The target is the PAH domain of the transcriptional regulatory protein SIN3 from Saccharomyces cerevisiae.

Target sequence: RPLNVKDALSYLEQVKFQFSSRPDIYNLFLDIMKDFKSQAIDTPGVIERVSTLFRGYPILIQGFNTFLPQG

Starting nanobody, numbered sequentially along the chain: QVQLVESGGGMVQPGGSLRLSCAASGFTFSDYAMSWVRRAPGKGPEWVSTIGSKKGSTSYADSVKGRFTISRDNAKNTLYLQMNSLKPEDTALYYCTALSLEKKEGLFFFDFYWGQGTQVTVSS

Backbone model:
Amino acid sequence: RPLNVKDALSYLEQVKFQFSSRPDIYNLFLDIMKDFKSQAIDTPGVIERVSTLFRGYPILIQGFNTFLPQG
Amino acid sequence: QVQLVESGGGMVQPGGSLRLSCAASGFTFSDYAMSWVRRAPGKGPEWVSTIGSKKGSTSYADSVKGRFTISRDNAKNTLYLQMNSLKPEDTALYYCTALSLEKKEGLFFFDFYWGQGTQVTVSS
């Protein structure tokens, strides 16, 4: 189903909580979205950076899949 | 420089009321869904309420339905939470959040901001 605001908020809170002692990781995650918005990277670039950033946290990688194109 | 500044917290007896405010700057306020999230001592964050962008619909956690009312004044860039019939379990640090969720090339992307919080304490 399409991503809604409540589901996005829930995921983002989960990420922020997971990295409460590592704000550098949390801020890097936010920077990936900024880079996509500014067209500095494309969808494959977002996927690669998020997967690399959240290496070792498969639940966070899987949760991000709801942000991705269907298919 | 995005800012979300909460105010209106304080100490109140059970059954009392408080009105929280969140002053926003540095972004187009009306484009963002706004939420209140609270964190009680020793617990993780708990979503309280969300109001959609513009004149968006409202939603509430079951624990606050009928007692809390979220509203926004887009002309003043301010989010509100009217809290009535307060209980000791409502004691928490209350955060204002702003979320813009957009889609490009099938990918959802976001801007997400948090404030510093305002303390609400409900006790005798």

All structures and binding outcomes here are computed, and none has been measured.

Round 1 gives the binder alanine in place of Ser53, methionine in place of Leu107 and tyrosine in place of Phe112. Ser53, in CDR2, has no stable contact. In CDR3, Leu107 touches target Phe36, Val46 and Leu68, and Phe112 touches target Leu9 and Leu12. The variant is predicted to be affinity-enhancing and becomes the working design. Met107 additionally reaches target Met33, Thr43, Phe64 and Pro69, while Tyr112 keeps the same partners and Ala53 has none. Flexible methionine may suit this hydrophobic pocket, but no single edit can take the credit.

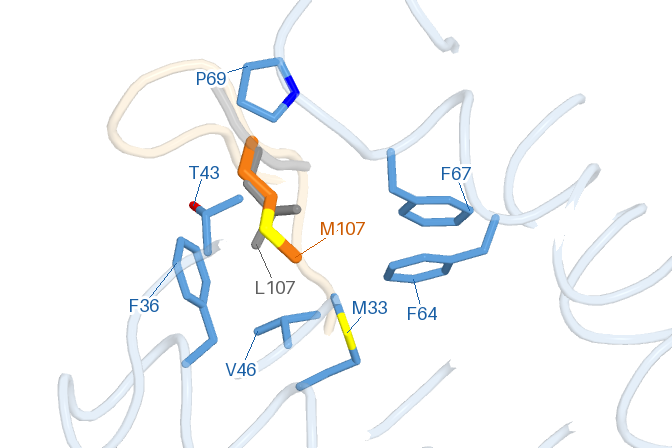
Methionine in place of Leu107 near target Met33, Phe36 and Val46, with the old side chain gray, the new one orange and target residues blue. Each close-up shows one of several predicted models, with close polar atoms joined by dashes; some don't hold up in repeat predictions, and the text doesn't count them.

Round 2 puts lysine in place of Phe108, a CDR3 residue that lies against target Leu3 and Phe67 and shares a backbone hydrogen bond with the latter. The substitution sharply reduces predicted affinity and is dropped. Lys108 retains those contacts and adds a hydrogen bond to the backbone of target Thr66. A charged, flexible chain is probably a poor substitute for a ring beside two nonpolar residues.

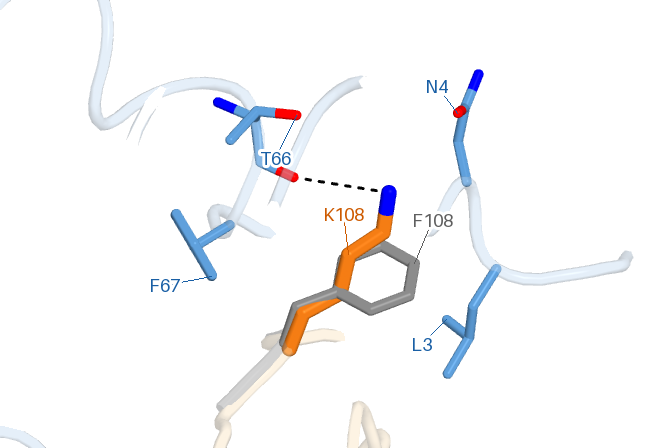
Lysine in place of Phe108, with target Leu3, Thr66 and Phe67.

Round 3 tries glutamate in place of Gly106, in CDR3, which only grazes target Phe67, Leu68 and Pro69. Carrying this edit, the binder is expected to attach far less firmly, so glycine stays. Glu106 rests on target Pro69, and binder Lys104 loses its hydrogen bond to the backbone of target Phe36. The loop may need glycine's small size or backbone freedom here.

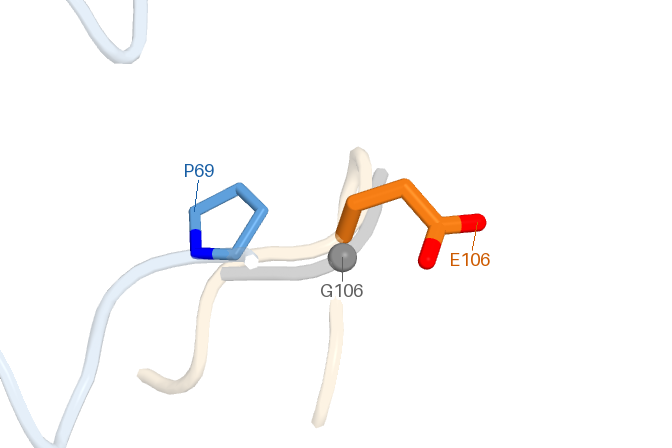
Glutamate in place of Gly106, with target Pro69.

Round 4 combines leucine in place of Lys104, arginine in place of Glu105 and tyrosine in place of Phe108, all in CDR3. Lys104 hydrogen-bonds to the backbone of target Phe36 and Lys37, Glu105 brushes target Pro69, and Phe108 meets target Leu3 and Phe67. Modelled binding deteriorates versus the working design, and the set is dropped. Leu104 touches target Phe36 and Lys37, while Arg105 and Tyr108 bond to the target backbone at Phe36 and Leu3, respectively. Binder Ala33 and Leu101 lose target Val5, but the contacts do not single out a cause.

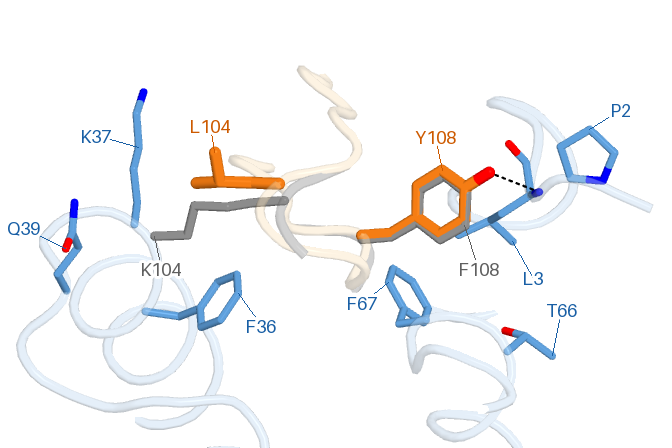
Tyrosine in place of Phe108 and leucine in place of Lys104, with target Leu3, Phe36, Lys37 and Phe67.

Round 5 puts threonine in place of Phe109, whose ring extends from CDR3 onto target Phe36 and Lys37. The variant is predicted to be affinity-lowering and is not kept. Thr109 touches both residues, but binder Lys104 loses its bond to the backbone of target Phe36. With these loop neighbours, the smaller side chain may hold the end of the target helix less well.

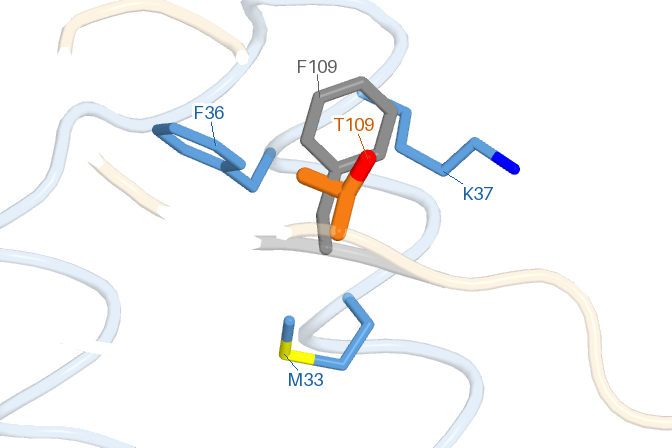
Threonine in place of Phe109, with target Met33, Phe36 and Lys37.

Round 6 gives the binder tyrosine in place of Thr50, leucine in place of Met107 and isoleucine in place of Tyr112. Thr50, in CDR2, skims target Val5 and Leu9, Met107 fills the pocket around target Phe36 and Val46, and Tyr112 covers target Leu9 and Leu12. Together the substitutions are roughly neutral for predicted affinity, and the working design stands. Tyr50 reaches target Val5 and Lys6, Leu107 touches less of the pocket, and Ile112 keeps only target Leu12. Gains and losses may cancel, or each may be small.

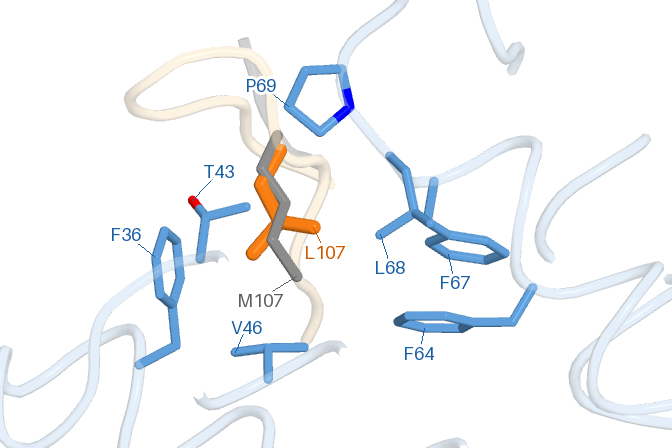
Leucine in place of Met107, with target Phe36, Val46, Leu68 and Pro69.

Round 7 tries aspartate in place of Met107, the binder residue surrounded by target Met33, Phe36, Val46 and their neighbours. With aspartate, the binder is expected to attach far less firmly, and methionine stays. The binder can no longer be placed reliably, so there are no new contacts to interpret. The likely cost is burying a charge among hydrophobic side chains.

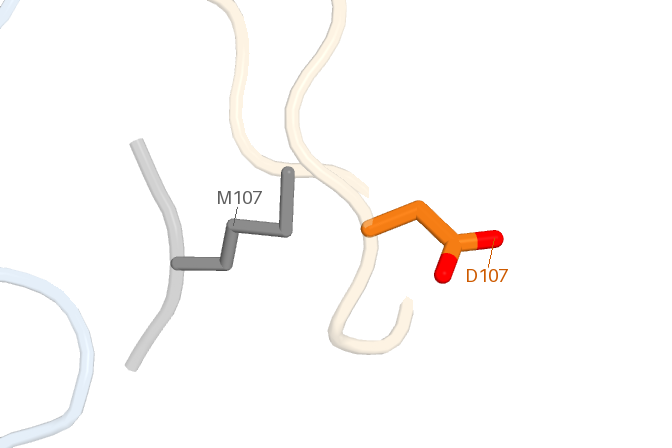
Aspartate in place of Met107, with the old binder overlaid on the new pose and no target residue near enough to draw.

Round 8 puts arginine in place of Tyr112, which the binder rests on target Leu9 and Leu12. Computed binding deteriorates steeply versus the working design, so the edit is dropped. Arg112 forms a salt bridge with target Glu13 but leaves Leu9, and binder Trp114 loses target Lys16. The ion pair apparently cannot replace nonpolar coverage of this helix.

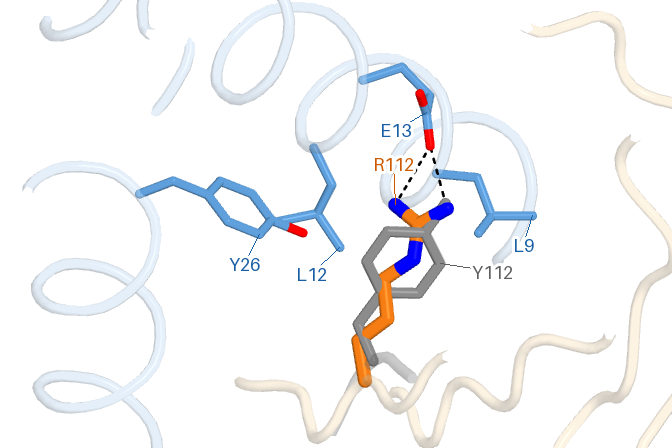
Arginine in place of Tyr112, with target Leu9, Leu12 and Glu13.

Round 9 tries tryptophan in place of Phe108, the binder's ring against target Leu3 and Phe67. The variant is predicted to be affinity-lowering and is set aside. Trp108 keeps both partners and adds target Pro2, but binder Lys104 comes away from target Phe36. The bulkier ring may shift the rest of the loop.

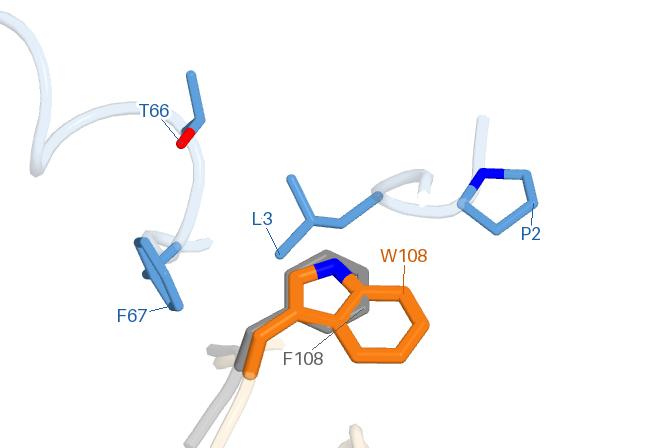
Tryptophan in place of Phe108, with target Pro2, Leu3 and Phe67.

Round 10 combines leucine in place of Lys104, arginine in place of Glu105 and threonine in place of Phe109. Binder Lys104 and Phe109 both engage target Phe36 and Lys37, while Glu105 scarcely reaches target Pro69. The substitutions enhance predicted affinity, and all three enter the working design. Arg105 takes over the hydrogen bond to the backbone of target Phe36 and touches Gln39. Leu104 meets target Lys37, Thr109 meets target Met33, Phe36 and Lys37, and the backbone of binder Phe110 gains a bond to that lysine. Each edit has appeared in a losing variant, so the benefit probably depends on their combination, perhaps because threonine leaves room for arginine.

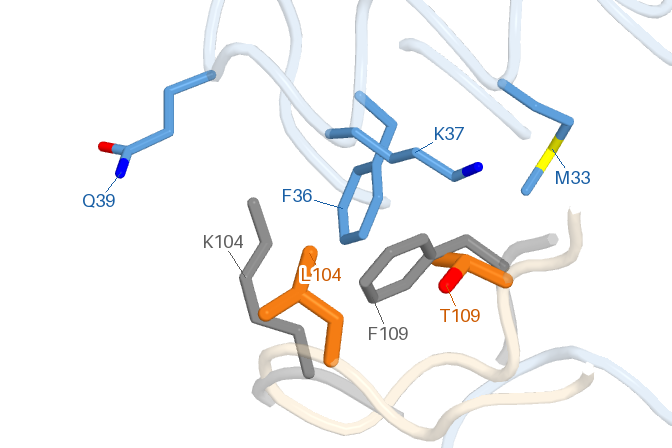
Threonine in place of Phe109 and leucine in place of Lys104, with target Met33, Phe36, Lys37 and Gln39.

Round 11 gives CDR3 asparagine in place of Leu101, serine in place of Arg105 and arginine in place of Tyr112. Leu101 touches target Leu3, Asn4 and Ala8, Arg105 holds target Phe36 and Gln39, and Tyr112 covers target Leu9 and Leu12. Carrying these edits, the binder is expected to attach far less firmly, and none is kept. No dependable bound arrangement emerges. Arg112 is already damaging alone in round 8, and losing a hydrophobic contact and a hydrogen bond could add to that.

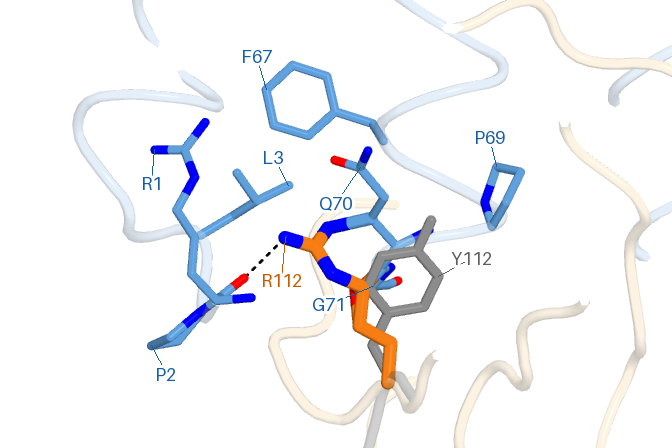
Arginine in place of Tyr112, with the old binder overlaid on the new pose and target Pro2, Leu3, Phe67 and Pro69 drawn.

Round 12 puts glutamate in place of Gly52, a CDR2 residue with no lasting target contact. Modelled binding holds about steady versus the working design, which keeps glycine. Glu52 also finds no partner, which probably explains the tolerance.

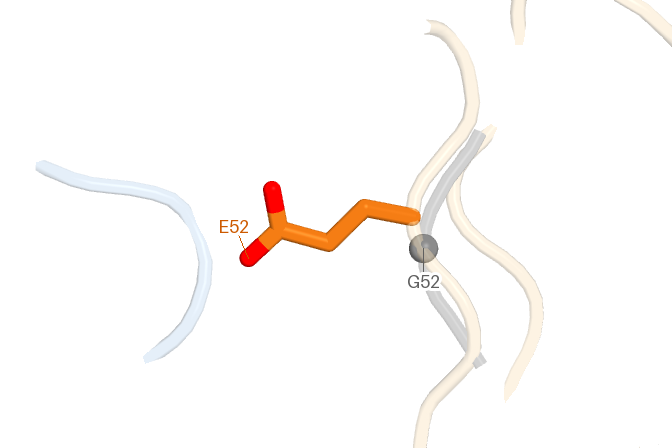
Glutamate in place of Gly52, with no target residue close enough to show.

Round 13 tries tyrosine in place of Phe108 by itself, where the binder meets target Leu3 and Phe67. The variant is predicted to be slightly affinity-enhancing and becomes the working design. Tyr108 preserves the old contacts, touches target Pro2 and hydrogen-bonds to the backbone of target Leu3. Its hydroxyl likely adds a polar anchor with little change in ring shape.

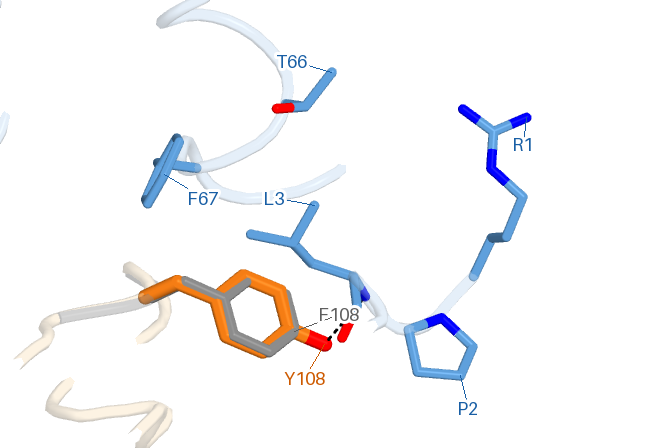
Tyrosine in place of Phe108, with target Pro2, Leu3 and Phe67.

Round 14 puts aspartate in place of Lys55, in CDR2, which makes no consistent contact with the target. The substitution slightly enhances predicted affinity and is carried forward. Asp55 has no partner either, although the binder's framework residues Val37 and Trp47 now touch target Leu9. The contacts do not explain how the charge reversal helps.

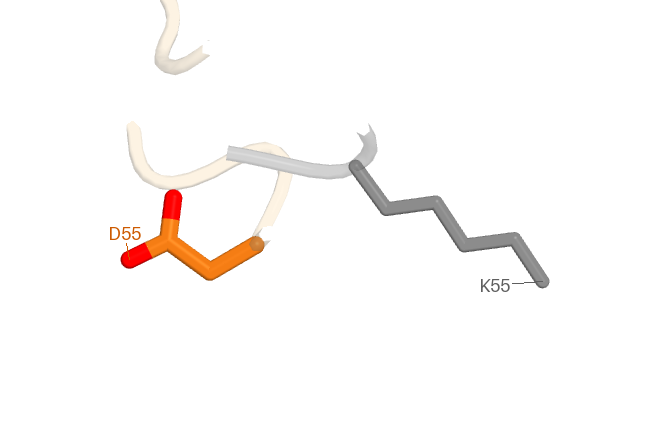
Aspartate in place of Lys55, with no target residue within drawing range.

Round 15 tries valine in place of Phe110, a CDR3 residue nestled among target Leu12, Phe29, Leu30, Met33 and Phe67. With valine, the binder is expected to attach less firmly, so phenylalanine stays. Of those target residues, Val110 reaches only Leu12 and Met33. It seems too short to fill the hydrophobic space between the helices.

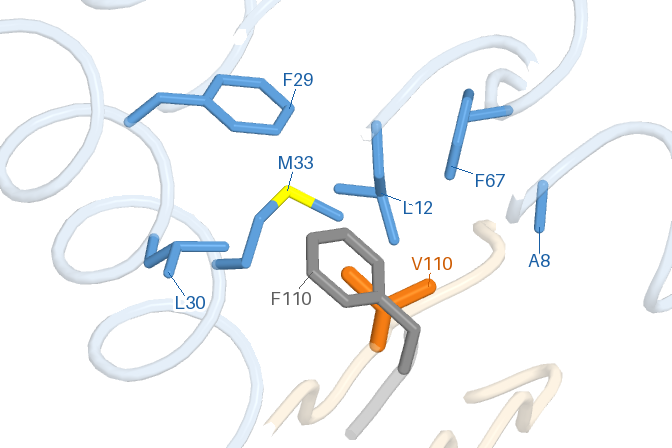
Valine in place of Phe110, with target Leu12, Phe29, Leu30, Met33 and Phe67.

Round 16 isolates leucine in place of Met107, the binder residue now touching target Met33, Phe36, Val46, Leu68 and Pro69. Computed binding holds roughly steady versus the working design, which retains methionine. On the target, Leu107 gives up Met33 and Pro69 and picks up Phe67. The pocket appears to accept either hydrophobic chain, a further reason not to credit methionine alone for round 1.

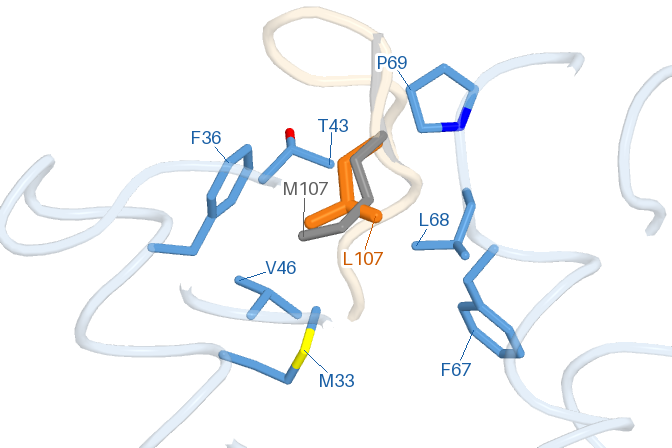
Leucine in place of Met107, with target Phe36, Val46, Phe67 and Leu68.

Round 17 gives CDR3 isoleucine in place of Leu101, leucine in place of Gly106 and valine in place of Phe110. Leu101 touches target Leu3, Asn4 and Ala8, Gly106 skims target Phe67 to Pro69, and Phe110 sits between the target helices. The variant is predicted to be strongly affinity-lowering and is dropped. Ile101 trades target Ala8 for Val5, Leu106 makes only glancing contact, and Val110 loses target Phe29, Leu30 and Met33. Valine is unfavorable alone, and replacing the glycine may compound the loss, though isoleucine's share is unknown.

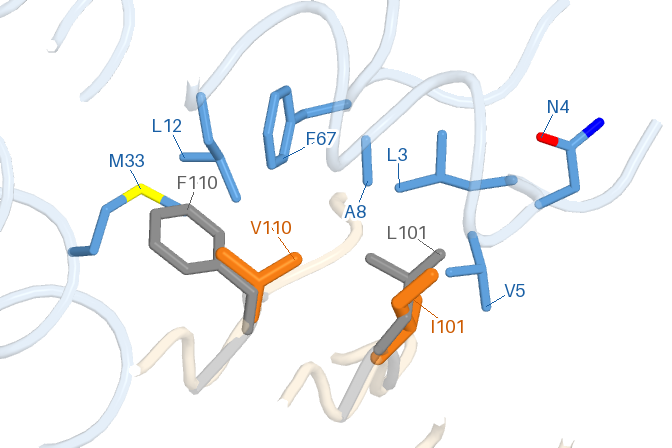
Valine in place of Phe110 and isoleucine in place of Leu101, with target Leu3, Val5, Leu12 and Phe67.

The best design is the working design from round 14. It carries Ala53, Asp55, Leu104, Arg105, Met107, Tyr108, Thr109 and Tyr112. Its predicted binding is far better than that of the start, and its interface is modelled with confidence.

Final sequence: QVQLVESGGGMVQPGGSLRLSCAASGFTFSDYAMSWVRRAPGKGPEWVSTIGAKDGSTSYADSVKGRFTISRDNAKNTLYLQMNSLKPEDTALYYCTALSLEKLRGMYTFDYYWGQGTQVTVSS

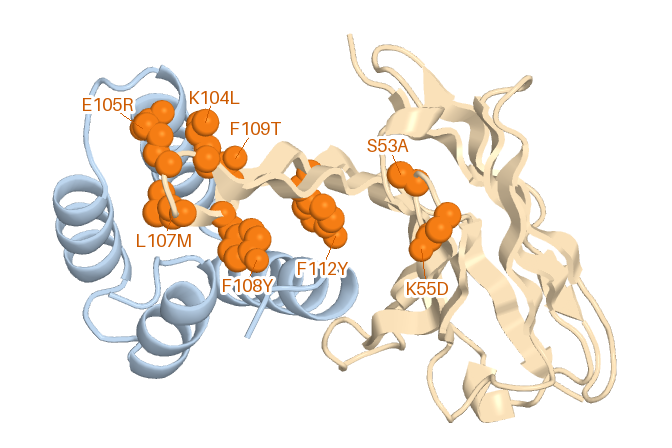
The whole final complex, with the target pale blue, the binder pale orange and side chains that differ from the start as orange spheres.

The predictions favor a binder that lays a largely hydrophobic CDR3 across the target's helices. Binder position 110 does better with phenylalanine than valine, reaching target Leu12, Phe29, Leu30, Met33 and Phe67. Position 107 takes methionine or leucine against target Phe36 and Val46. Position 108 favors a single aromatic ring beside target Leu3 and Phe67, with tyrosine slightly ahead, and tyrosine at 112 suits target Leu9, Leu12 and Glu13.

Around this core, the models favor binder Leu104, Arg105 and Thr109 as a set beside target Phe36 and Lys37. Binder Leu99 and Leu101 cover the target's N-terminal stretch, binder Asp111 pairs with target Lys37, and framework residues line the first target helix, although none of these supporting contacts is tested alone.

The predictions argue against the charged replacements tried at binder positions 107, 108 and 112, even when they add a hydrogen bond or salt bridge. They also disfavor tryptophan at 108, shrinking Phe110, introducing Thr109 without its accompanying edits, and giving up Gly106 for a larger residue.